A phenylalanine on one of the target's helices lies in the binding site, with a second phenylalanine about a turn away. The site also takes in a strand bearing a tyrosine and a lysine, and loops that mix charged and hydrophobic side chains. The target is a DUF4878 domain-containing protein from Chryseobacterium, possibly just one domain of it, and the binder is a nanobody. All structures and changes in binding described here are computed, not measured.

Target sequence: MENQIDLNYENNIAIHIHFFLAFINNFKSQETPLITVVKLISAEEQVDFDVARNYININKVYKDIPENKRKSTWEEFVTFKKNLGKDKKFTNSFKYYDYNIRESINENSSKVEFMSTIPSSKIQSIIYHLELEKKHWIVTSIEYIKRL

Starting nanobody: QVQLVETGGGLVQAGGSLRLSCAASGRTFSLFAMAWFRQAPGTEREFVALIFNRDGAIYADSVKGRFVISRDNDKNMAYLQMNSLKSEDTAIYYCGAADFLFFPSARRASDIDYWGQGTQVTVSS

Co-folded model of the target and the binder:
Amino acid sequence: MENQIDLNYENNIAIHIHFFLAFINNFKSQETPLITVVKLISAEEQVDFDVARNYININKVYKDIPENKRKSTWEEFVTFKKNLGKDKKFTNSFKYYDYNIRESINENSSKVEFMSTIPSSKIQSIIYHLELEKKHWIVTSIEYIKRL
Amino acid sequence: QVQLVETGGGLVQAGGSLRLSCAASGRTFSLFAMAWFRQAPGTEREFVALIFNRDGAIYADSVKGRFVISRDNDKNMAYLQMNSLKSEDTAIYYCGAADFLFFPSARRASDIDYWGQGTQVTVSS
């Protein structure tokens, strides 16, 4: 417990400092990987695909699907996630407080990992993989890790 | 709880076709991605195809262009149309259902929540 709490505290401080530095850099020209993911999640929750497409490369995320079906596949997945909670009294809204968040950056690639703190969740973690494209971090794959 | 039952397997000559069906019991069929896997003797269960809607189908490279997965949510059915069959397609074919949340990563056997009992497909030369 103490080691886990200390690790989470250190990660939360690092995330806070990172958000502050990213805010300053955003005034100067560039968003962080975490900010890209947050904007993507927000746009998808609003079903605003015109905005969301600025933060995701669906051709890479859905590379195994024929090119002419990638957009409709993405839109259906997003819409289906949003509708899961409507009739069952829970929102499909992403709840950041349900996750410990870790960001890592390695030159032109990065990842943002949301590690579930909810023991009964089917999701152990969600990992967003990003690449730097024309000075912007863009989501290029999404990995859901199932809790065994 | 979901129960899956495959039908449509059998013996077919190379170059022929078969259509596999998977009947699912349950009122929440539309909440699952439906998949087909296959297993030849002495091998691991291998991904064949996955569908979560009419447009969102993914195929293993070895079957692209020959196999077509489809589903009918009104009838709680998933289908695998197999054309231009080859001897290497001989296997037990399993229907699987995965929680929709795990798409697009639901291509591993460990991602499948429910399995059918399997149906044998044998392709003779």
């Amino acid at each position: 417990m103490e080691n886990q709490i200390d690790l989470n505290y250190e990660n939360n401080i690092a995330i806070h400092i990172h958000f502050f530095l990213a805010f300053i850099n955003n005034f100067k020209s560039q968003e962080t990987p975490l900010i890209t993911v947050v904007k993507l999640i927000s746009a998808e929750e609003q079903v605003d695909f015109d905005v969301a497409r600025n933060y995701i490369n669906i051709n890479k995320v859905y590379k195994d699907i024929p090119e002419n079906k990638r957009k409709s596949t993405w839109e259906e997945f997003v819409t289906f996630k949003k509708n899961l909670g409507k009739d069952k009294k829970f929102t499909n809204s992403f709840k950041y407080y349900d996750y410990n968040i870790r960001e890592s950056i390695n030159e032109n690639s990065s990842k943002v990992e949301f590690m579930s703190t909810i023991p009964s969740s089917k999701i152990q973690s969600i990992i967003y993989h990003l690449e730097l494209e024309k000075k912007h971090w863009i989501v290029t794959s999404i990995e859901y890790i199932k809790r065994l | 709880q979901v129960q899956l039952v495959e039908t449509g397997g059998g013996l077919v000559q190379a170059g022929g076709s078969l259509r596999l069906s998977c009947a699912a019991s349950g009122r929440t069929f539309s909440l699952f991605a439906m998949a087909w896997f296959r297993q030849a003797p002495g091998t691991e269960r291998e991904f064949v195809a996955l569908i979560f809607n009419r447009d969102g189908a993914i195929y293993a490279d070895s079957v692209k262009g020959r196999f077509v997965i489809s589903r009918d949510n009104d009838k709680n059915m998933a289908y695998l149309q197999m054309n231009s069959l080859k001897s290497e397609d001989t296997a037990i074919y399993y229907c699987g259902a995965a929680d929709f949340l795990f798409f697009p990563s639901a291509r591993r056997a460990s991602d499948i929540d429910y399995w059918g009992q399997g149906t044998q497909v044998t392709v003779s030369s």

Numbering runs sequentially along each chain, not by an antibody scheme. At the start, the nanobody's CDR3 touches target Phe77 and Phe80 on the helix, Tyr144 and Lys146 on the strand, and Asp64, Lys122 and Ile123 in loops. CDR2 meets Asp64, Ile65, Ser72 and Thr73, and CDR1 reaches Phe80. Each mutant carries one substitution in the nanobody and is compared with the baseline, the best design so far.

## Position 99 in CDR3

Should we worry that Asp99Glu might harm binding?

No, it is predicted to leave binding alone. Aspartate forms a salt bridge with target Lys122, and the longer glutamate keeps it while also resting against the lysine. Either acid seems adequate, and the baseline keeps Asp99.

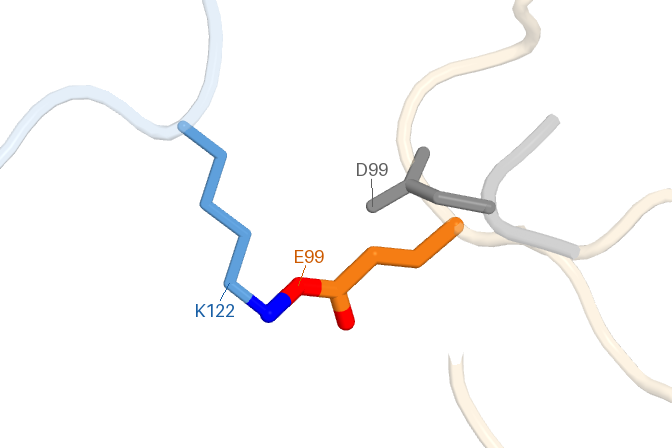
Asp99Glu beside target Lys122, with the old side chain in gray, the new one in orange and the target in blue. In every panel, a dashed line is a polar contact in that particular model; only those that persist from model to model count as bonds in the text.

## Position 102 in CDR3

Does Phe102Trp make the association with the target less stable?

No, predicted stability is about the same. Phenylalanine lies against target Tyr144 and Lys146, and tryptophan extends to Lys122 and Ile123 as well. The larger ring fits, but its extra contacts bring no evident advantage, so Phe102 stays.

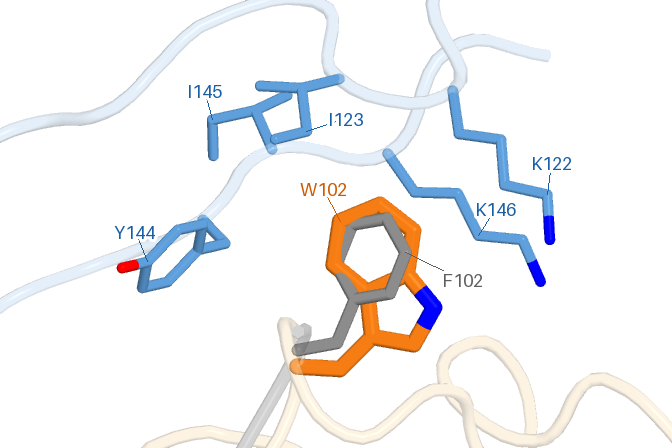
Phe102Trp with target Lys122, Ile123, Tyr144, Ile145 and Lys146.

## Position 102 again

Is the effect of Phe102Asn on affinity positive, negative or null?

Negative, by prediction. The mutant cannot be placed reliably on the target, so its contacts are unknown. A small polar amide probably cannot replace the broad nonpolar face that phenylalanine offers target Tyr144 and Lys146. The baseline is unchanged.

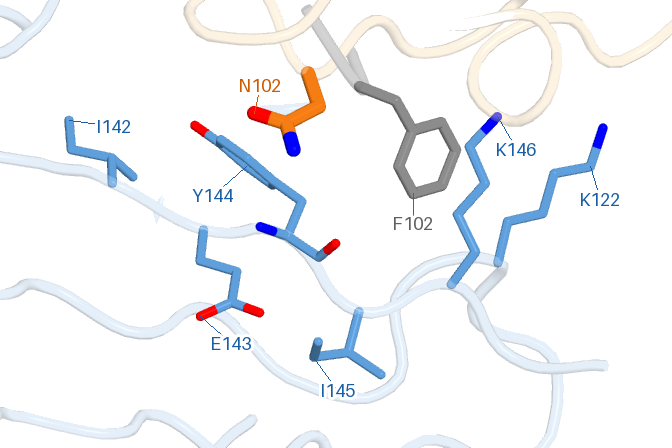
Phe102Asn with target Lys122 and the stretch from Ile142 to Lys146.

## Position 31 in CDR1

Is the interaction likely to be reinforced by Leu31Thr?

No, it is expected to stay much as it is. Leucine sits against target Phe80, whereas the shorter threonine only grazes it. This contact apparently contributes little, and the substitution is not kept.

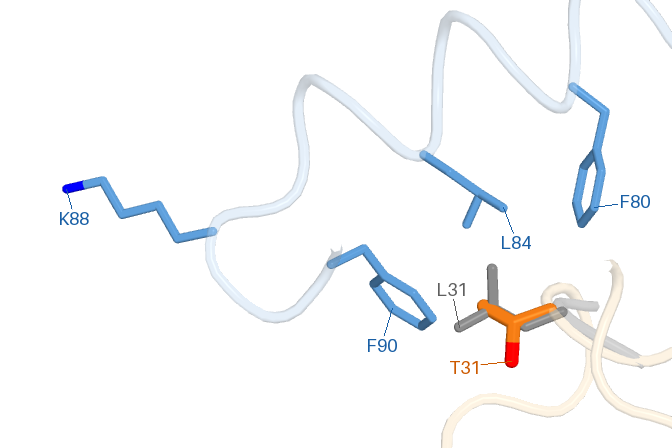
Leu31Thr with target Phe80, Leu84, Lys88 and Phe90.

## Position 58 in CDR2

Is Ile58Glu worth making?

Probably not, as binding is predicted to fall. Isoleucine nestles against target Asp64 and Ile65, while the mutant has no dependable modelled position. Glutamate would plausibly give up hydrophobic contact with Ile65 and bring a negative charge near Asp64. The baseline retains Ile58.

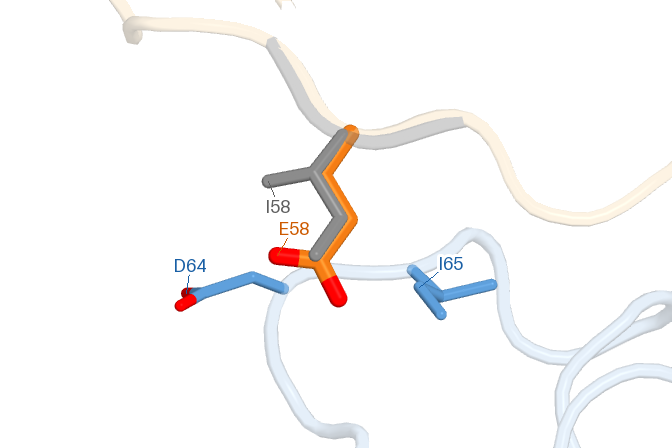
Ile58Glu laid onto the earlier design's pose, with target Asp64 and Ile65.

## Position 100 in CDR3

Is there reason to fear that Phe100Leu will damage binding?

No, it is predicted to enhance it. Phenylalanine touches target Phe77 and Phe80, and leucine touches only Phe80. A gain despite the lost contact suggests that the ring is too bulky for this part of the helix. This mutant becomes the baseline.

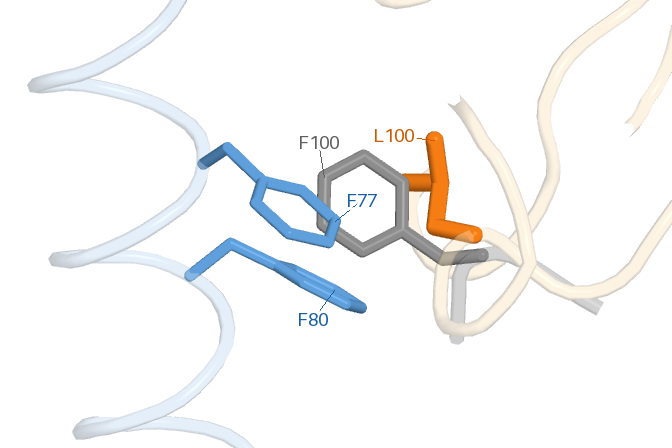
Phe100Leu with target Phe77 and Phe80.

## Back to position 102

Does Phe102Tyr destabilize the complex?

Yes, the predicted association becomes far less stable. In this baseline, phenylalanine contacts target Ile123, Tyr144 and Lys146, but with tyrosine no trustworthy arrangement emerges. Since tryptophan is tolerated, bulk alone is an unlikely cause. The hydroxyl may land where it has no room or no hydrogen-bond partner. Phe102 remains.

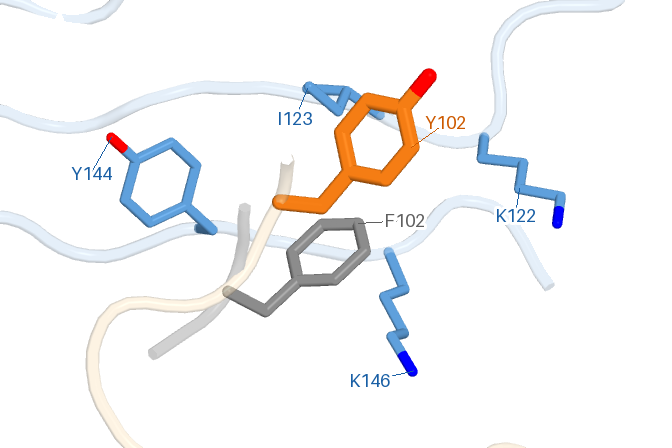
Phe102Tyr laid onto the earlier design's pose, with target Lys122, Ile123, Tyr144 and Lys146.

## Position 100 again

Does Leu100Ala raise affinity, lower it or leave it unchanged?

It raises predicted affinity by a large margin. Alanine still touches target Phe80, as leucine does. Elsewhere, nanobody Phe52 gains contact with Phe80 and Pro104 with target Phe77, while Leu31 leaves Phe80. Two successive gains from shrinking this side chain suggest that neighboring residues settle better against the helix once it is out of their way. Ala100 joins the baseline.

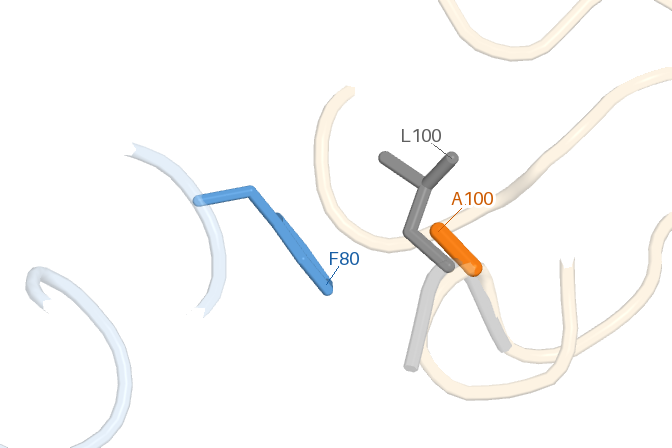
Leu100Ala with target Phe80.

## Position 104 in CDR3

Is Pro104Gly likely to strengthen the interaction?

Yes, the prediction is for a stronger one. Proline touches target Phe77 and Tyr144, while glycine makes no lasting contact. Nanobody Phe103 also leaves target Thr73, and nanobody Ser105 loses its hydrogen bond to the Tyr144 backbone. These losses do not explain the gain, though glycine may allow a loop shape that proline forbids. The substitution is carried forward.

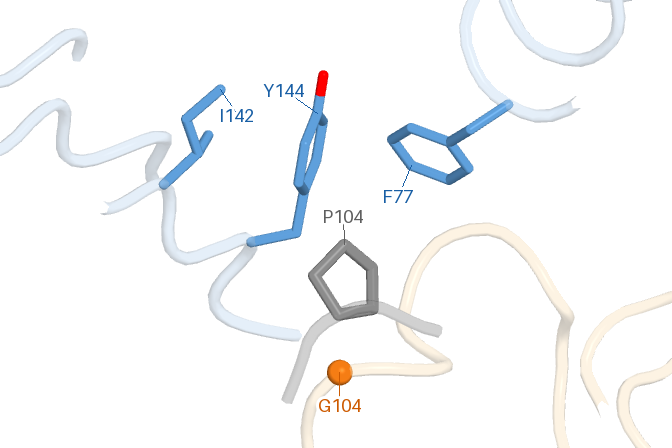
Pro104Gly with target Phe77, Ile142 and Tyr144.

## Position 52 in CDR2

Would Phe52His be worthwhile?

Probably not, since weaker binding is expected. Phenylalanine spans target Glu76, Phe77 and Phe80. Histidine keeps only the two aromatic partners, and nanobody Phe103 loses touch with target Tyr62. A smaller, more polar ring likely suits this hydrophobic patch less well, and Phe52 stays.

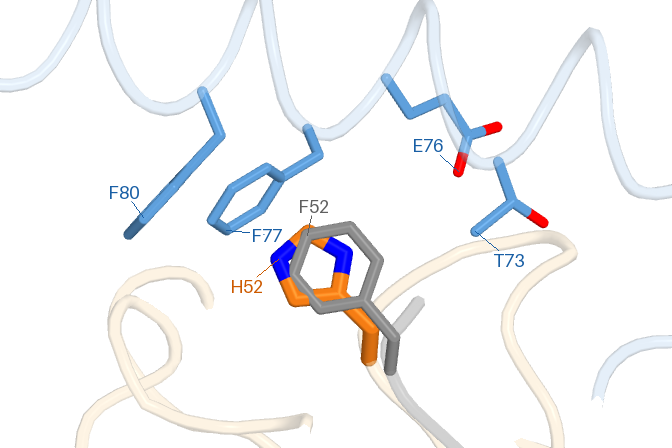
Phe52His with target Thr73, Glu76, Phe77 and Phe80.

## Position 55 in CDR2

Should we be concerned that Asp55Tyr might spoil binding?

No, little change is predicted. Aspartate forms a salt bridge with target Lys69 and a hydrogen bond with Ser72, but sits near the like charge of Glu76. Tyrosine gives up both bonds, lies against Ser72 and Glu76, and makes a backbone hydrogen bond to Glu76. Nanobody Asn53 and Arg54 also engage Glu76. Gains and losses seem to cancel, and the baseline keeps Asp55.

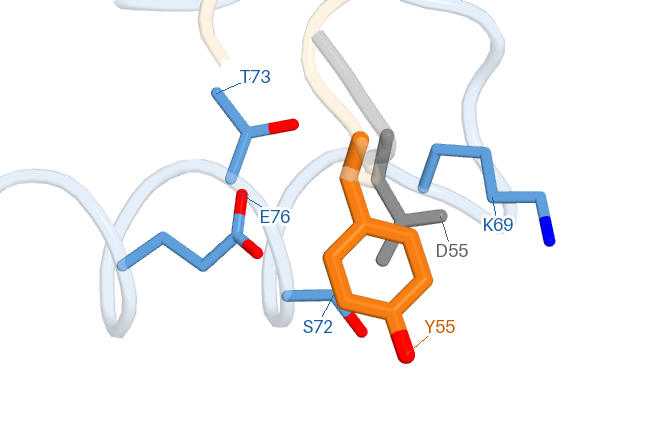
Asp55Tyr with target Lys69, Ser72, Thr73 and Glu76.

## Back to position 58

Does Ile58Leu make the complex less stable?

No, computed stability is about the same. Leucine covers target Asp64 and Ile65 as isoleucine does, and nanobody Asn53 picks up a contact with target Glu76. Taken with the glutamate mutant, this suggests that hydrophobic character matters more here than branching. Ile58 is retained.

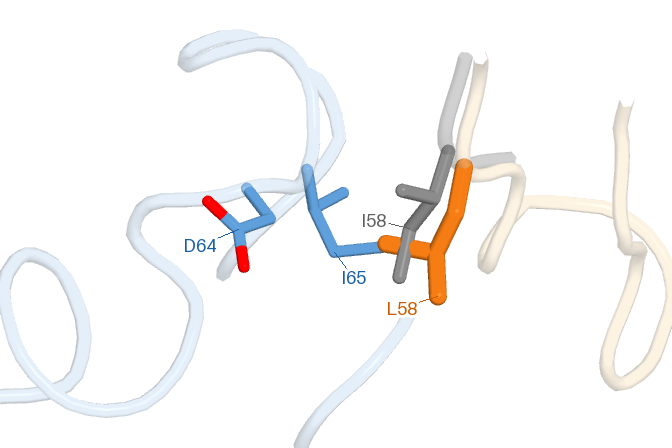
Ile58Leu with target Asp64 and Ile65.

## Position 107 in CDR3

Is the effect of Arg107Lys on affinity positive, negative or null?

Null, as modelled. Both side chains form a salt bridge with target Asp64, so either positive group appears to serve. The baseline keeps Arg107.

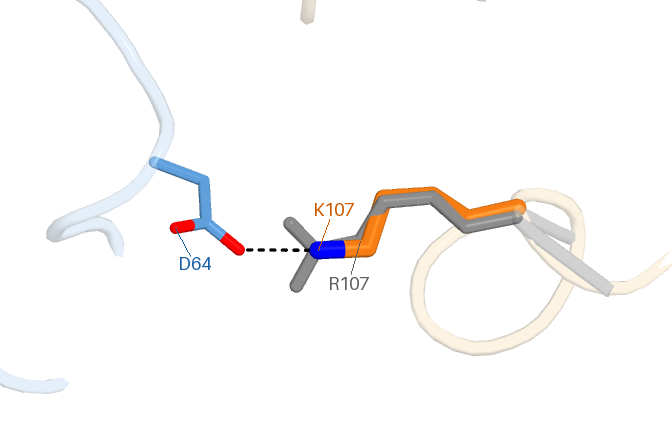
Arg107Lys with target Asp64.

## Position 102 revisited

Is Phe102Arg likely to reinforce the interaction?

No, it is predicted to undermine it. Phenylalanine now contacts target Lys122, Ile123, Tyr144, Ile145 and Lys146. Arginine keeps only Tyr144 and Lys146, and puts its positive charge close to the latter. Nanobody Asp99 loses its salt bridge with Lys122, and Asp55 its packing against target Ser72.

New hydrogen bonds, from nanobody Asn53 to target Glu76 and from the nanobody's Ser110 to Lys146 through backbone, do not compensate, nor does Phe103 regaining target Thr73. Lost nonpolar contact and charge repulsion are the likely costs. The baseline is unchanged.

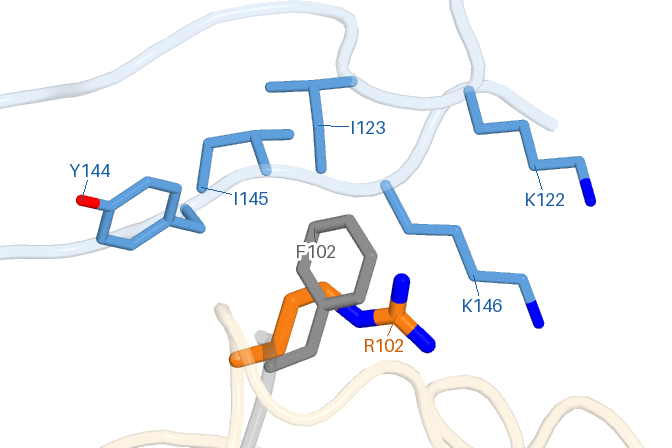
Phe102Arg with target Lys122, Ile123, Tyr144, Ile145 and Lys146.

## Position 103 in CDR3

Is Phe103Leu worth trying?

Probably not, as a large drop in binding is predicted. Phenylalanine contacts target Tyr62 and Phe77, while leucine holds on to neither. CDR2 is affected too: nanobody Phe52 leaves target Phe80, Ile58 leaves Asp64, and Gly56 loses its backbone hydrogen bond to Thr73. In exchange, Phe52 touches Thr73 and nanobody Asn53 touches target Glu76. The ring seems to anchor both loops in a way that leucine cannot, so Phe103 stays.

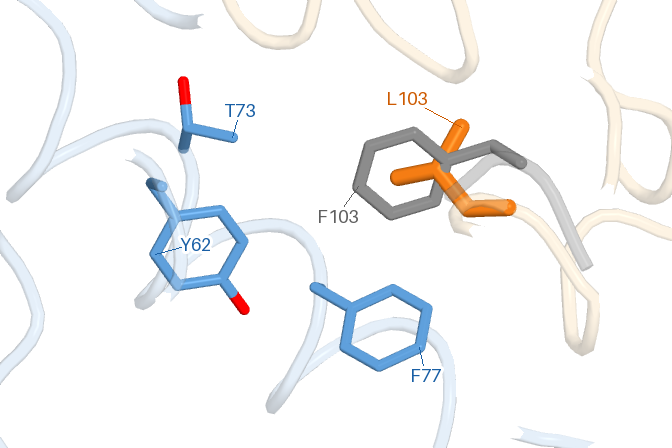
Phe103Leu with target Tyr62, Thr73 and Phe77.

## Position 57 in CDR2

Should we worry that Ala57Tyr might disrupt binding?

No, predicted binding is much the same. Alanine only brushes target Asp64, Ile65 and Pro66. Tyrosine rests on Pro66 and Lys69, and nanobody Asn53 gains contact with target Glu76. There is evidently room for a ring, but no clear reward, and it is not adopted.

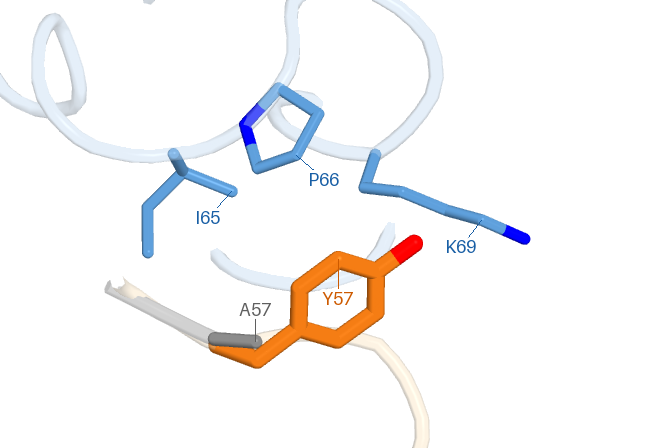
Ala57Tyr with target Ile65, Pro66 and Lys69.

## What this target wants

The best design is Phe100Ala/Pro104Gly, which is predicted to bind far better than the starting nanobody and has a confidently modelled interface.

Its sequence: QVQLVETGGGLVQAGGSLRLSCAASGRTFSLFAMAWFRQAPGTEREFVALIFNRDGAIYADSVKGRFVISRDNDKNMAYLQMNSLKSEDTAIYYCGAADALFFGSARRASDIDYWGQGTQVTVSS

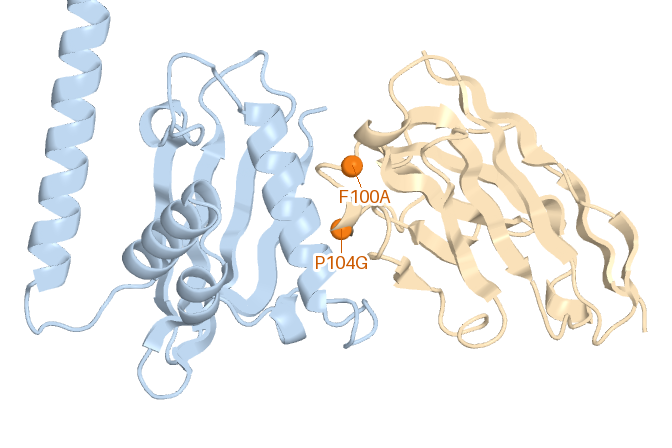
The whole final complex, with the target in pale blue, the nanobody in pale orange and the side chains that differ from the start as orange spheres.

The predictions favor a hydrophobic core built on three nanobody phenylalanines: Phe52 against target Phe77 and Phe80, Phe103 against Tyr62 and Phe77, and Phe102 along the Tyr144 strand, where tryptophan also serves. Nanobody Leu101 links helix and strand, although no mutant tests it. Alongside this core, the predictions favor small residues, alanine at 100 and glycine at 104, with isoleucine or leucine at 58.

Salt bridges complete the interface. An acid at 99 pairs with target Lys122 and a base at 107 with Asp64, while the untested nanobody Asp113 pairs with Lys146. Positions 31, 55 and 57 tolerate the substitutions tried.

The predictions argue against bulk at 100, histidine at 52, glutamate at 58, leucine at 103, and asparagine, tyrosine or arginine at 102. Extra contacts alone are a poor guide here, since every predicted gain comes from making a side chain smaller.